# Designing a minibinder against dynein light chain roadblock

The target was dynein light chain roadblock from Anaeramoeba flamelloides.

Target sequence: MTNNEFEIEKQNKESYQAIEVTLKRVSTQPGFVGLVAITEKGQIIKSTFEEQEEAEKYALYLSHFIKQASNTVDALKEGDEVSFLRMRTKREEILIIPGDKYTLIVISDPNRIKERKF

Starting binder: NNPFDKLSDDTAQDLLFLIIANLFKLWMLAYNGGTPEEIEEAIEEFKEKLEEFFDEEGVSEEVREETYDFLFN

Co-folded model of the target and the binder:
């Protein structure tokens, strides 16, 4: 390993760490509930939920839901795709962004509580 | 120092979604070995989306500066 290759790996790691720190800081905002990123098959890539069961529940049900939404838009117009879905429920708001490599699911509390932690 | 506290709940929620989605995009790019050029392009796209959002919502200059400091400091 040359000194140049070592320095490049260090720069990439520093960028990754900086983004991770910022993401964690945003995750402490009162309106943020959690995020789950999943593969096309519904496997979890990343989760902010402390309890794995909660992340798995979102992944299981929403991966099925987004697949049905994708089939629907393709049936309505061949080759069309879902750009995003946003659902507001009585308890939360759910943003789903499907993509080629992953689907991002973000959960927020629309009645934000400024002093709430976790 | 917390830009979300100075926004209505609806605007704060919209900003939160925008920020999380784009930060995760950057995270995936960096995690998968994206080049510095690719990461910089994605950061610029993120900043453009933030400016469009700020303009649409009528966000004050104070909140814009606080948001940039919060994200890119």
């Amino acid at each position: 390993m040359t000194n140049n290759e070592f320095e490049i790996e260090k720069q990439n790691k520093e960028s990754y760490q900086a983004i991770e720190v910022t993401l964690k800081r945003v995750s402490t905002q009162p309106g943020f509930v959690g995020l789950v990123a999943i593969t096309e098959k519904g496997q979890i890539i990343k989760s902010t939920f402390e309890e794995q069961e909660e992340a798995e529940k979102y992944a299981l049900y929403l991966s099925h839901f987004i697949k049905q939404a994708s089939n629907t838009v393709d049936a309505l117009k061949e080759g069309d795709e879902v750009s995003f879905l946003r659902m507001r429920t009585k308890r939360e708001e759910i943003l789903i962004i499907p993509g080629d490599k992953y689907t991002l699911i973000v959960i927020s509390d629309p009645n934000r509580i400024k002093e709430r932690k976790f | 120092n917390n830009p979300f506290d100075k926004l209505s709940d609806d605007t704060a929620q919209d900003l939160l979604f925008l920020i999380i989605a784009n930060l995760f995009k950057l995270w995936m790019l960096a995690y998968n070995g994206g080049t510095p050029e690719e990461i910089e392009e994605a950061i610029e796209e993120f900043k453009e989306k933030l400016e469009e959002f700020f303009d649409e919502e009528g966000v004050s200059e104070e909140v814009r500066e606080e948001t940039y400091d919060f994200l890119f400091n």

All structures and binding effects described here were computed, and none was measured.

## Helix 1 against the target's sheet

The first variant made two swaps in the binder's helix 1, F17Y and Y31R. F17 had rested on target strand residues R86, E93, L95, V106 and S108, and Y31 on target Y16. The variant was a better predicted binder and became the current lead. Y17 kept the packing and added hydrogen bonds to target E93 and S108, while R31 still lay against Y16. A hydroxyl at the polar rim of a hydrophobic patch probably helped, though the swaps were not tested separately.

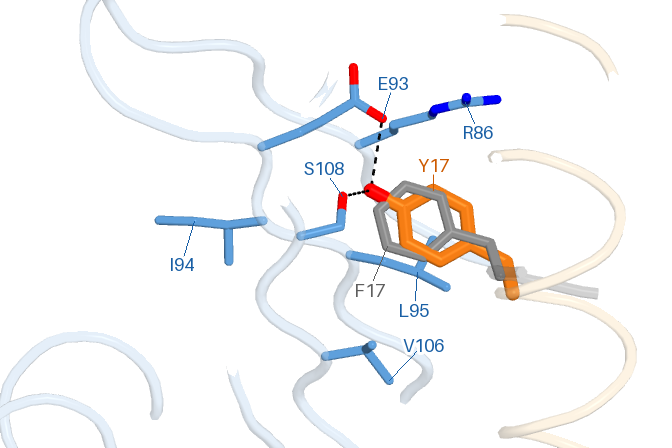
F17Y near target R86, E93, L95, V106 and S108, with the old side chain in gray, the new one in orange and target residues in blue. These views use one predicted model apiece and draw its polar contacts as dashes; the discussion ignores those that don't recur across predictions.

Next came A12V and F24I. A12 had only grazed target R112, whereas F24 lay against target A37, K46, Y102 and L104. Predicted affinity rose, and both swaps were kept. V12 reached target I113, and I24 traded A37 for target L23 and L35. Binder L7 and D9 also gained a backbone hydrogen bond and a salt bridge, respectively, to target R116. Better hydrophobic fit at either position may have let the helix settle more closely.

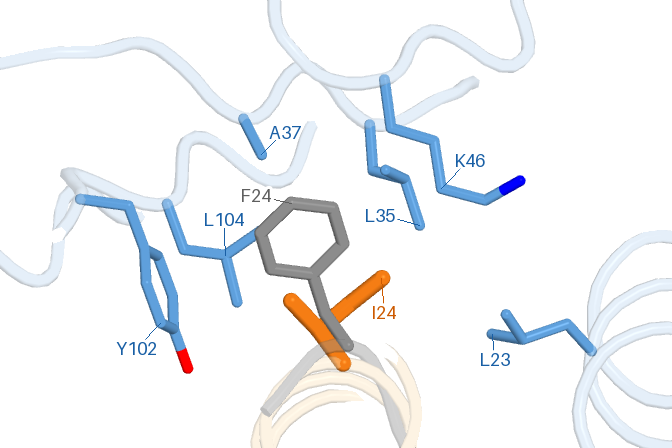
F24I among target L23, L35, A37, K46, Y102 and L104.

L7V and L16K followed. L7, in the N-terminal loop, had made that backbone bond to target R116, and L16 brushed target V26, G31 and F32. This variant was expected to be a much weaker binder and was dropped. K16 hydrogen-bonded to the backbone of target P30, but V7 lost R116 and binder D9 switched its salt bridge to target K114. A charge beside hydrophobic residues may have been costly, as may the disturbed loop.

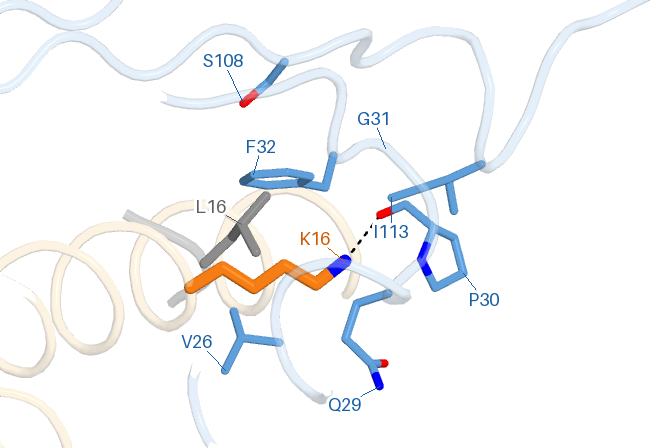
L16K beside target V26, P30, G31 and F32.

Q13R was paired with A21E. Q13 had hydrogen-bonded to target R88, E93 and S108 and leaned on I113, while A21 hardly reached target I97 and L104. Predicted affinity was essentially unchanged, so the current lead stayed. R13 formed a salt bridge with target E93 but sat close to the positive R86 and R88, and E21 packed against I97. Attraction and repulsion around the arginine plausibly cancelled.

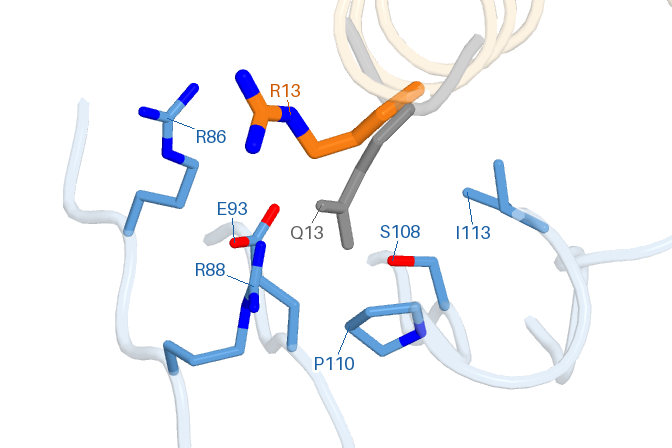
Q13R near target R86, R88, E93, S108 and I113.

## The target's helical flank and the nearby strands

One variant combined W27F with L71W. W27 had covered target Y16, I19, E20, I45 and K46, with a hydrogen bond to E20. L71, in helix 3, made a backbone hydrogen bond to target T22. The pair was expected to hurt badly and was discarded. No reliable complex was predicted, so there were no new contacts to read. The bulky tryptophan at 71 might have crowded the helices, but the swaps could not be separated.

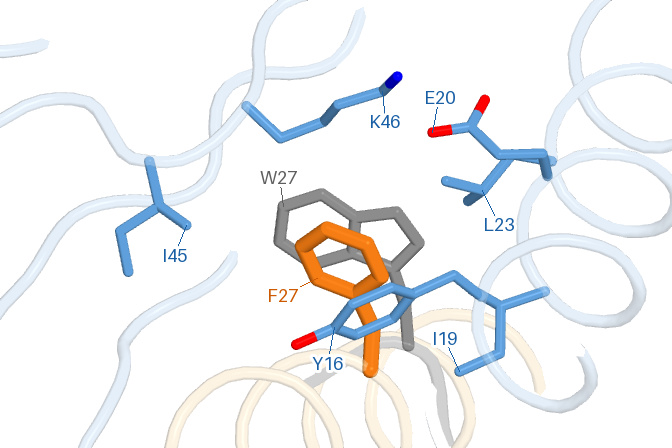
W27F by target Y16, I19, E20, I45 and K46.

Q13H and R31L altered the glutamine bonded to target R88, E93 and S108, and the arginine lying on target Y16. The variant underperformed heavily in silico and was not kept. Its placement on the target was too uncertain to interpret. A rigid histidine may reach those polar partners less easily than a long, flexible side chain, although R31L could also have been responsible.

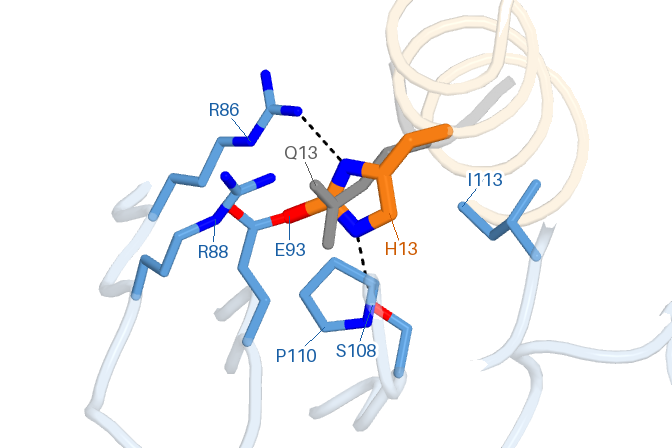
Q13H near target R88, E93, S108 and I113.

Then came F4D and I24G. F4 had leaned on target Q29 from the N-terminal loop, and I24 sat among target L23, L35, K46, Y102 and L104. Predicted affinity fell sharply, leaving the current lead in place. Again no trustworthy arrangement emerged. Glycine leaves no side chain to fill a hydrophobic site and tends to destabilize helices, which made it a likely contributor alongside the loss of the ring at 4.

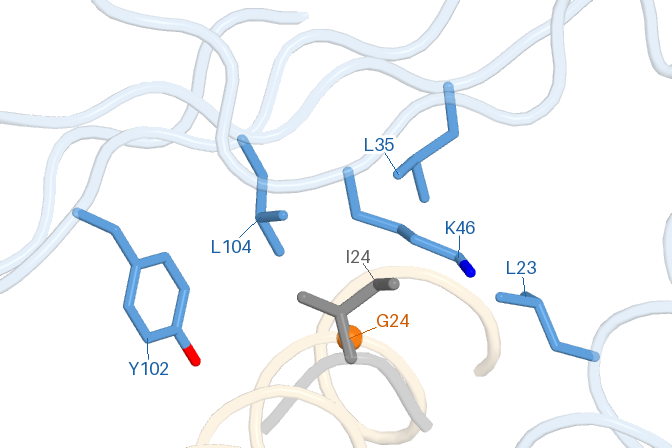
I24G among target L23, L35, K46, Y102 and L104.

L23N and F70L both faced one target helix. Binder L23 had touched target T22 and L23, while F70 lay on target R25 and V26 and made a backbone hydrogen bond to R25. This was a far poorer predicted binder and was set aside. The model gave no dependable binding mode. Putting a polar amide into a hydrophobic contact while shrinking a second contact probably removed too much packing.

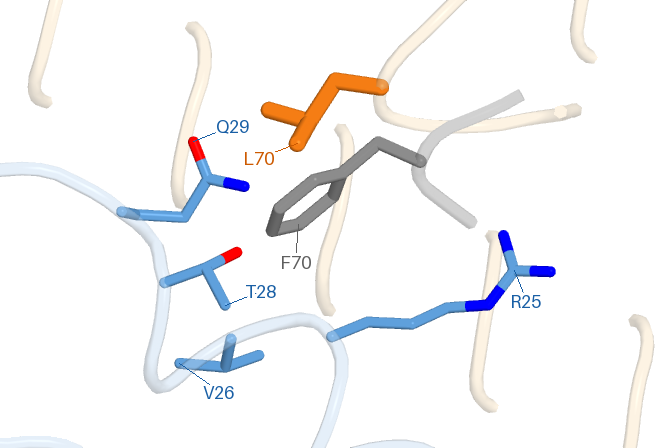
F70L beside target R25, V26 and Q29.

## The middle of helix 1 and its ends

I20A and L26I came next. I20 had pressed against target V26, F32, L35 and V106, and L26 against target I19. The variant outperformed the current lead in silico and replaced it. A20 touched only V106, I26 stayed on I19, and binder I24 and W27 each shed some packing. The contacts did not explain the gain. Alanine might have relieved crowding or favored the helix, but I26 could have contributed too.

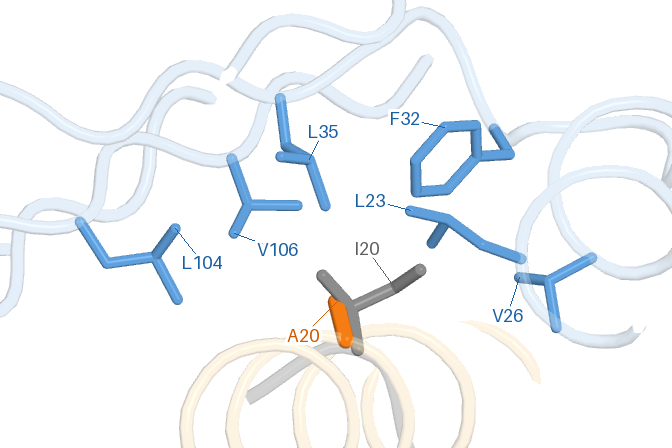
I20A facing target V26, F32, L35 and V106.

N2D and D9G changed the binder's N-terminal end. N2 had hydrogen-bonded to target Q29, and D9 packed against target I113 and K114 while forming salt bridges with R116 and K117. The variant was expected to be a weaker binder and was dropped. Both new residues made only glancing contact, and binder F4 and L7 lost their backbone bonds to R116. The aspartate at 9 had probably helped hold this whole segment against the target's basic C-terminal helix.

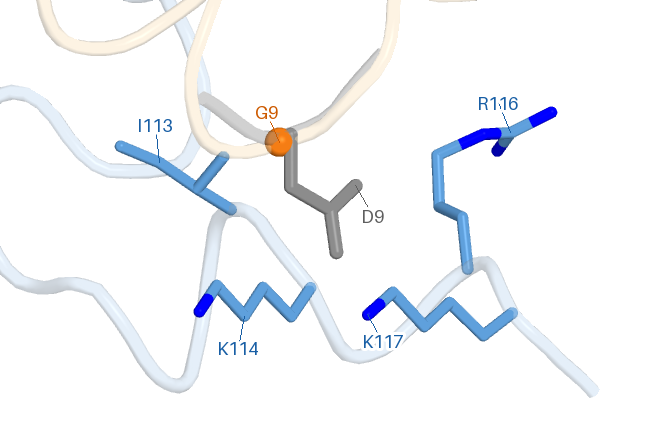
D9G near target I113, K114, R116 and K117.

W27L and M28L altered neighbors late in helix 1. W27 had contacted target Y16, I19, E20 and K46, and M28 lay on target I45 and Y102. Predicted affinity held about level, and the current lead was retained. L27 gave up E20, including the hydrogen bond, but kept the other partners, and L28 matched methionine's contacts. Binder R31 picked up packing on target Y16 and a bond to the I45 backbone. Hydrophobic coverage seemed sufficient here, perhaps with R31 compensating.

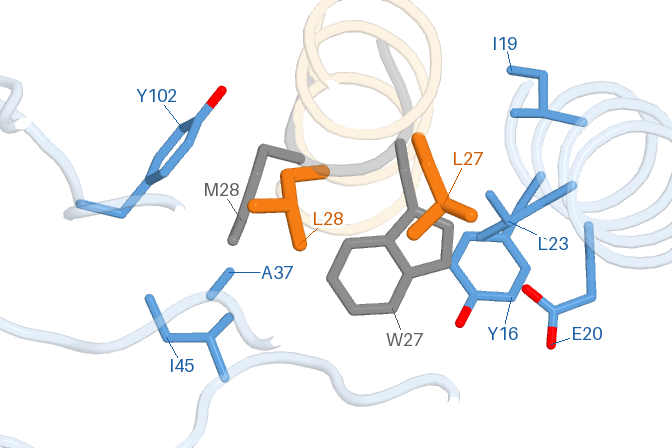
W27L and M28L near target Y16, I19, E20, I45 and Y102.

## The Q29 loop, the sheet and the rim

D5A was combined with F70V. D5 had scarcely reached target R116, whereas F70 now covered target R25, V26 and Q29. The swaps were expected to hurt severely and were not carried forward. A5 made a backbone bond to target K114, but V70 held only R25, and binder N2 and F4 both lost Q29. The ring at 70 may have helped seat the N-terminal loop around Q29, though D5A lay within that loop and could have shifted it directly.

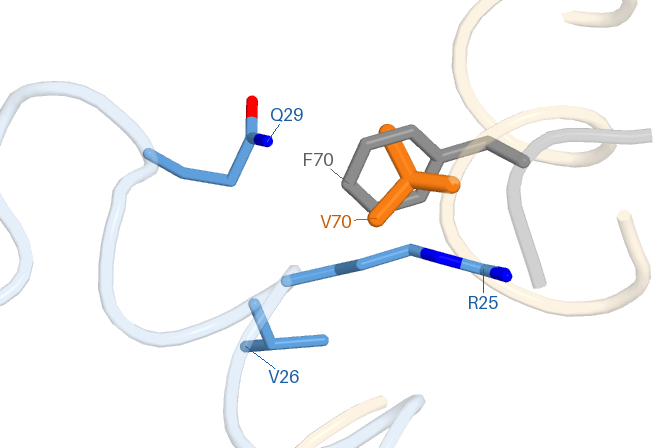
F70V beside target R25, V26 and Q29.

Y17L and A20V sat one helical turn apart. Y17 had spanned target R86, E93, L95, V106 and S108, hydrogen-bonding to E93 and S108, and A20 touched V106. Predicted affinity dropped steeply, and the variant was discarded. L17 packed against target F84, L95 and V106 with neither hydrogen bond, while V20 reached target F32 and L35. Extra hydrophobic contact apparently could not replace tyrosine's ring and hydroxyl, and valine may also have brought back crowding at 20.

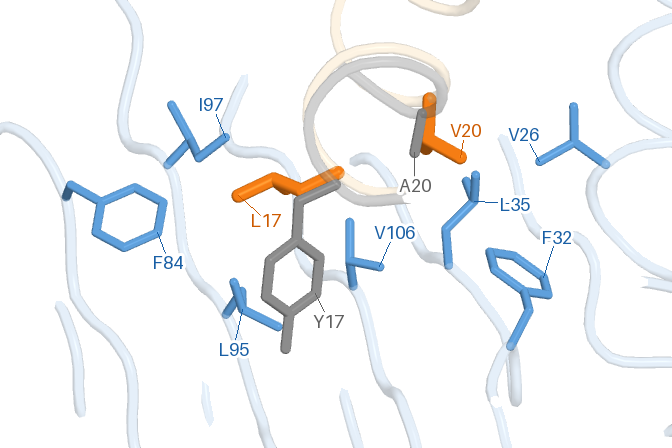
Y17L and A20V against target F32, L35, F84, L95 and V106.

Y17H came with M28F, replacing the same tyrosine on the target's sheet and the methionine on target I45 and Y102. The result was a poorer predicted binder, so the current lead stood. H17 kept the hydrogen bond to target S108 but lost the one to E93 and the packing on R86 and S108. F28 retained methionine's partners and added target K101. The shorter ring at 17, which covered less of its site, was the likelier cause.

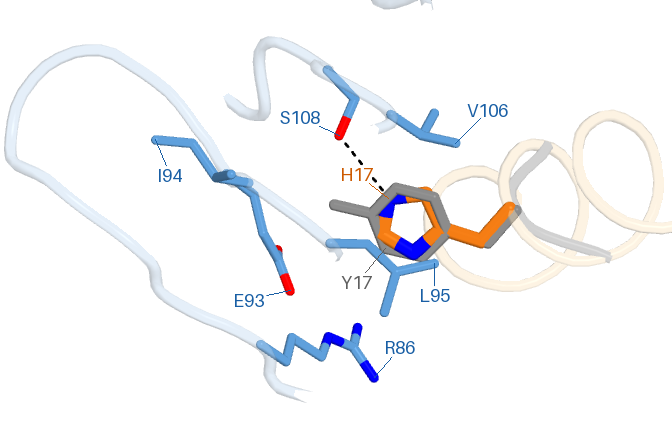
Y17H near target R86, E93, L95, V106 and S108.

L7F and I24L were tried together. L7 had bonded through its backbone to target R116, and I24 rested on target L35, Y102 and L104. The variant underperformed in silico and was not adopted. F7 kept its backbone bond, though binder F4 lost its own to R116. L24 exchanged target L35 for A37 and K46, much like the original phenylalanine. Isoleucine's branching may suit the L35 side of this site, but the loop change was an alternative explanation.

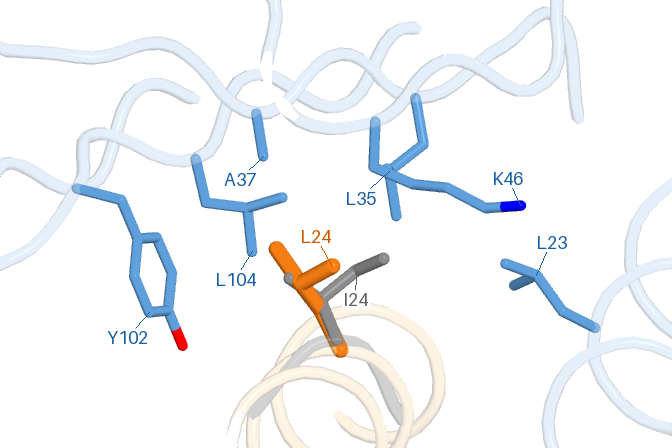
I24L among target L35, A37, K46, Y102 and L104.

Another variant carried M28E and F70H. M28 had packed against target I45 and Y102, and F70 against target R25, V26 and Q29. Predicted affinity fell, and neither swap was kept. E28 formed a salt bridge with target K101 and stayed on Y102 but left I45, while H70 retained only R25. An exposed salt bridge probably did not repay the hydrophobic packing lost at the two positions.

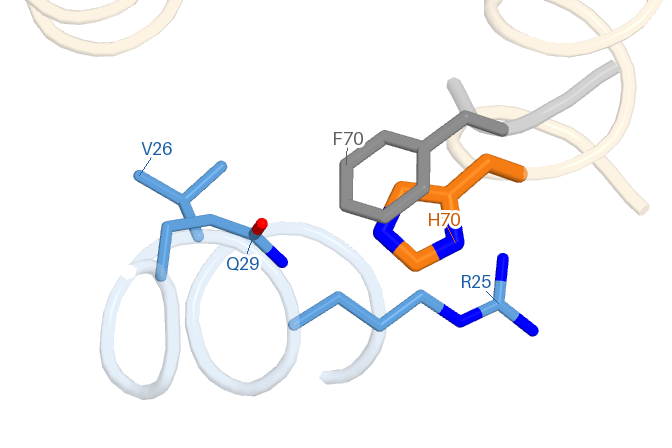
F70H beside target R25, V26 and Q29.

D9Y was paired with F70L. D9 had formed salt bridges with target R116 and K117, and F70 lay across target R25, V26 and Q29. This variant was expected to be a weaker binder and was dropped. Y9 turned toward target R88, P110 and I113, hydrogen-bonding to R88 but giving up both salt bridges, and L70 lost V26. Either loss could have mattered. Since F70L still gave an interpretable complex here, L23N probably contributed to the earlier, larger decline.

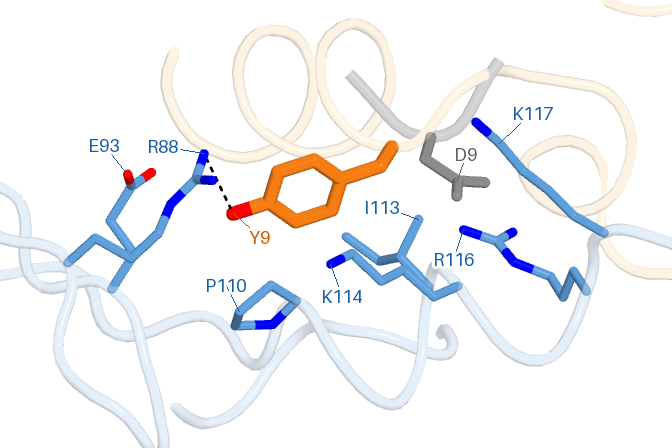
D9Y near target R88, P110, I113, R116 and K117.

## The overall interface

The best design carried A12V, F17Y, I20A, F24I, L26I and Y31R. It was a much better predicted binder than the start, with a confidently modelled interface.

Final binder: NNPFDKLSDDTVQDLLYLIAANLIKIWMLARNGGTPEEIEEAIEEFKEKLEEFFDEEGVSEEVREETYDFLFN

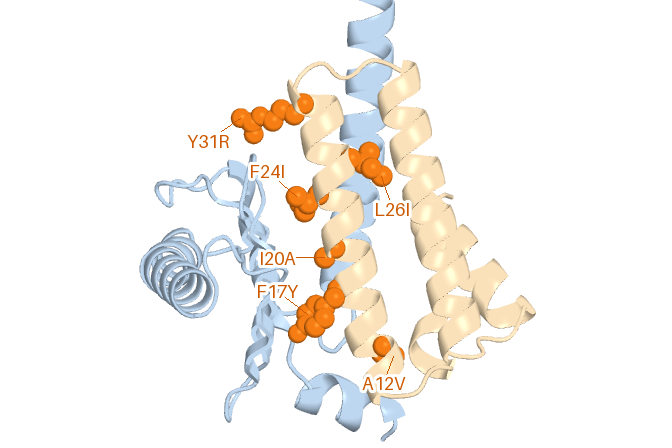
The final complex, with the target in pale blue, the binder in pale orange and side chains that differ from the start as orange spheres.

Every swap was tested with a partner, so preferences at single positions remain inferences. The predictions favor a mostly hydrophobic face on helix 1, edged with well-placed polar groups. Binder position 17 appears to want tyrosine, which covers target L95 and V106 while bonding to E93 and S108. Alanine at 20 and isoleucine at 24 suit the neighboring sheet, and leucine at 23 and isoleucine at 26 meet the target's helix. Positions 27 and 28 favor hydrophobic side chains, with leucines tolerated.

At the edges, the predictions favor aspartate at 9 for target R116 and K117, valine at 12 for target I113, and glutamine at 13, where arginine was also tolerated. Phenylalanine at 70 was the only residue tried there that reached target V26, and every variant replacing it lost predicted affinity.

The predictions argue against glycine at 9 or 24, polar or charged residues at 16, 23 and 28, and smaller side chains at 17 or 70. Added contacts were no guarantee of stronger predicted binding, especially when they came at the cost of existing ones.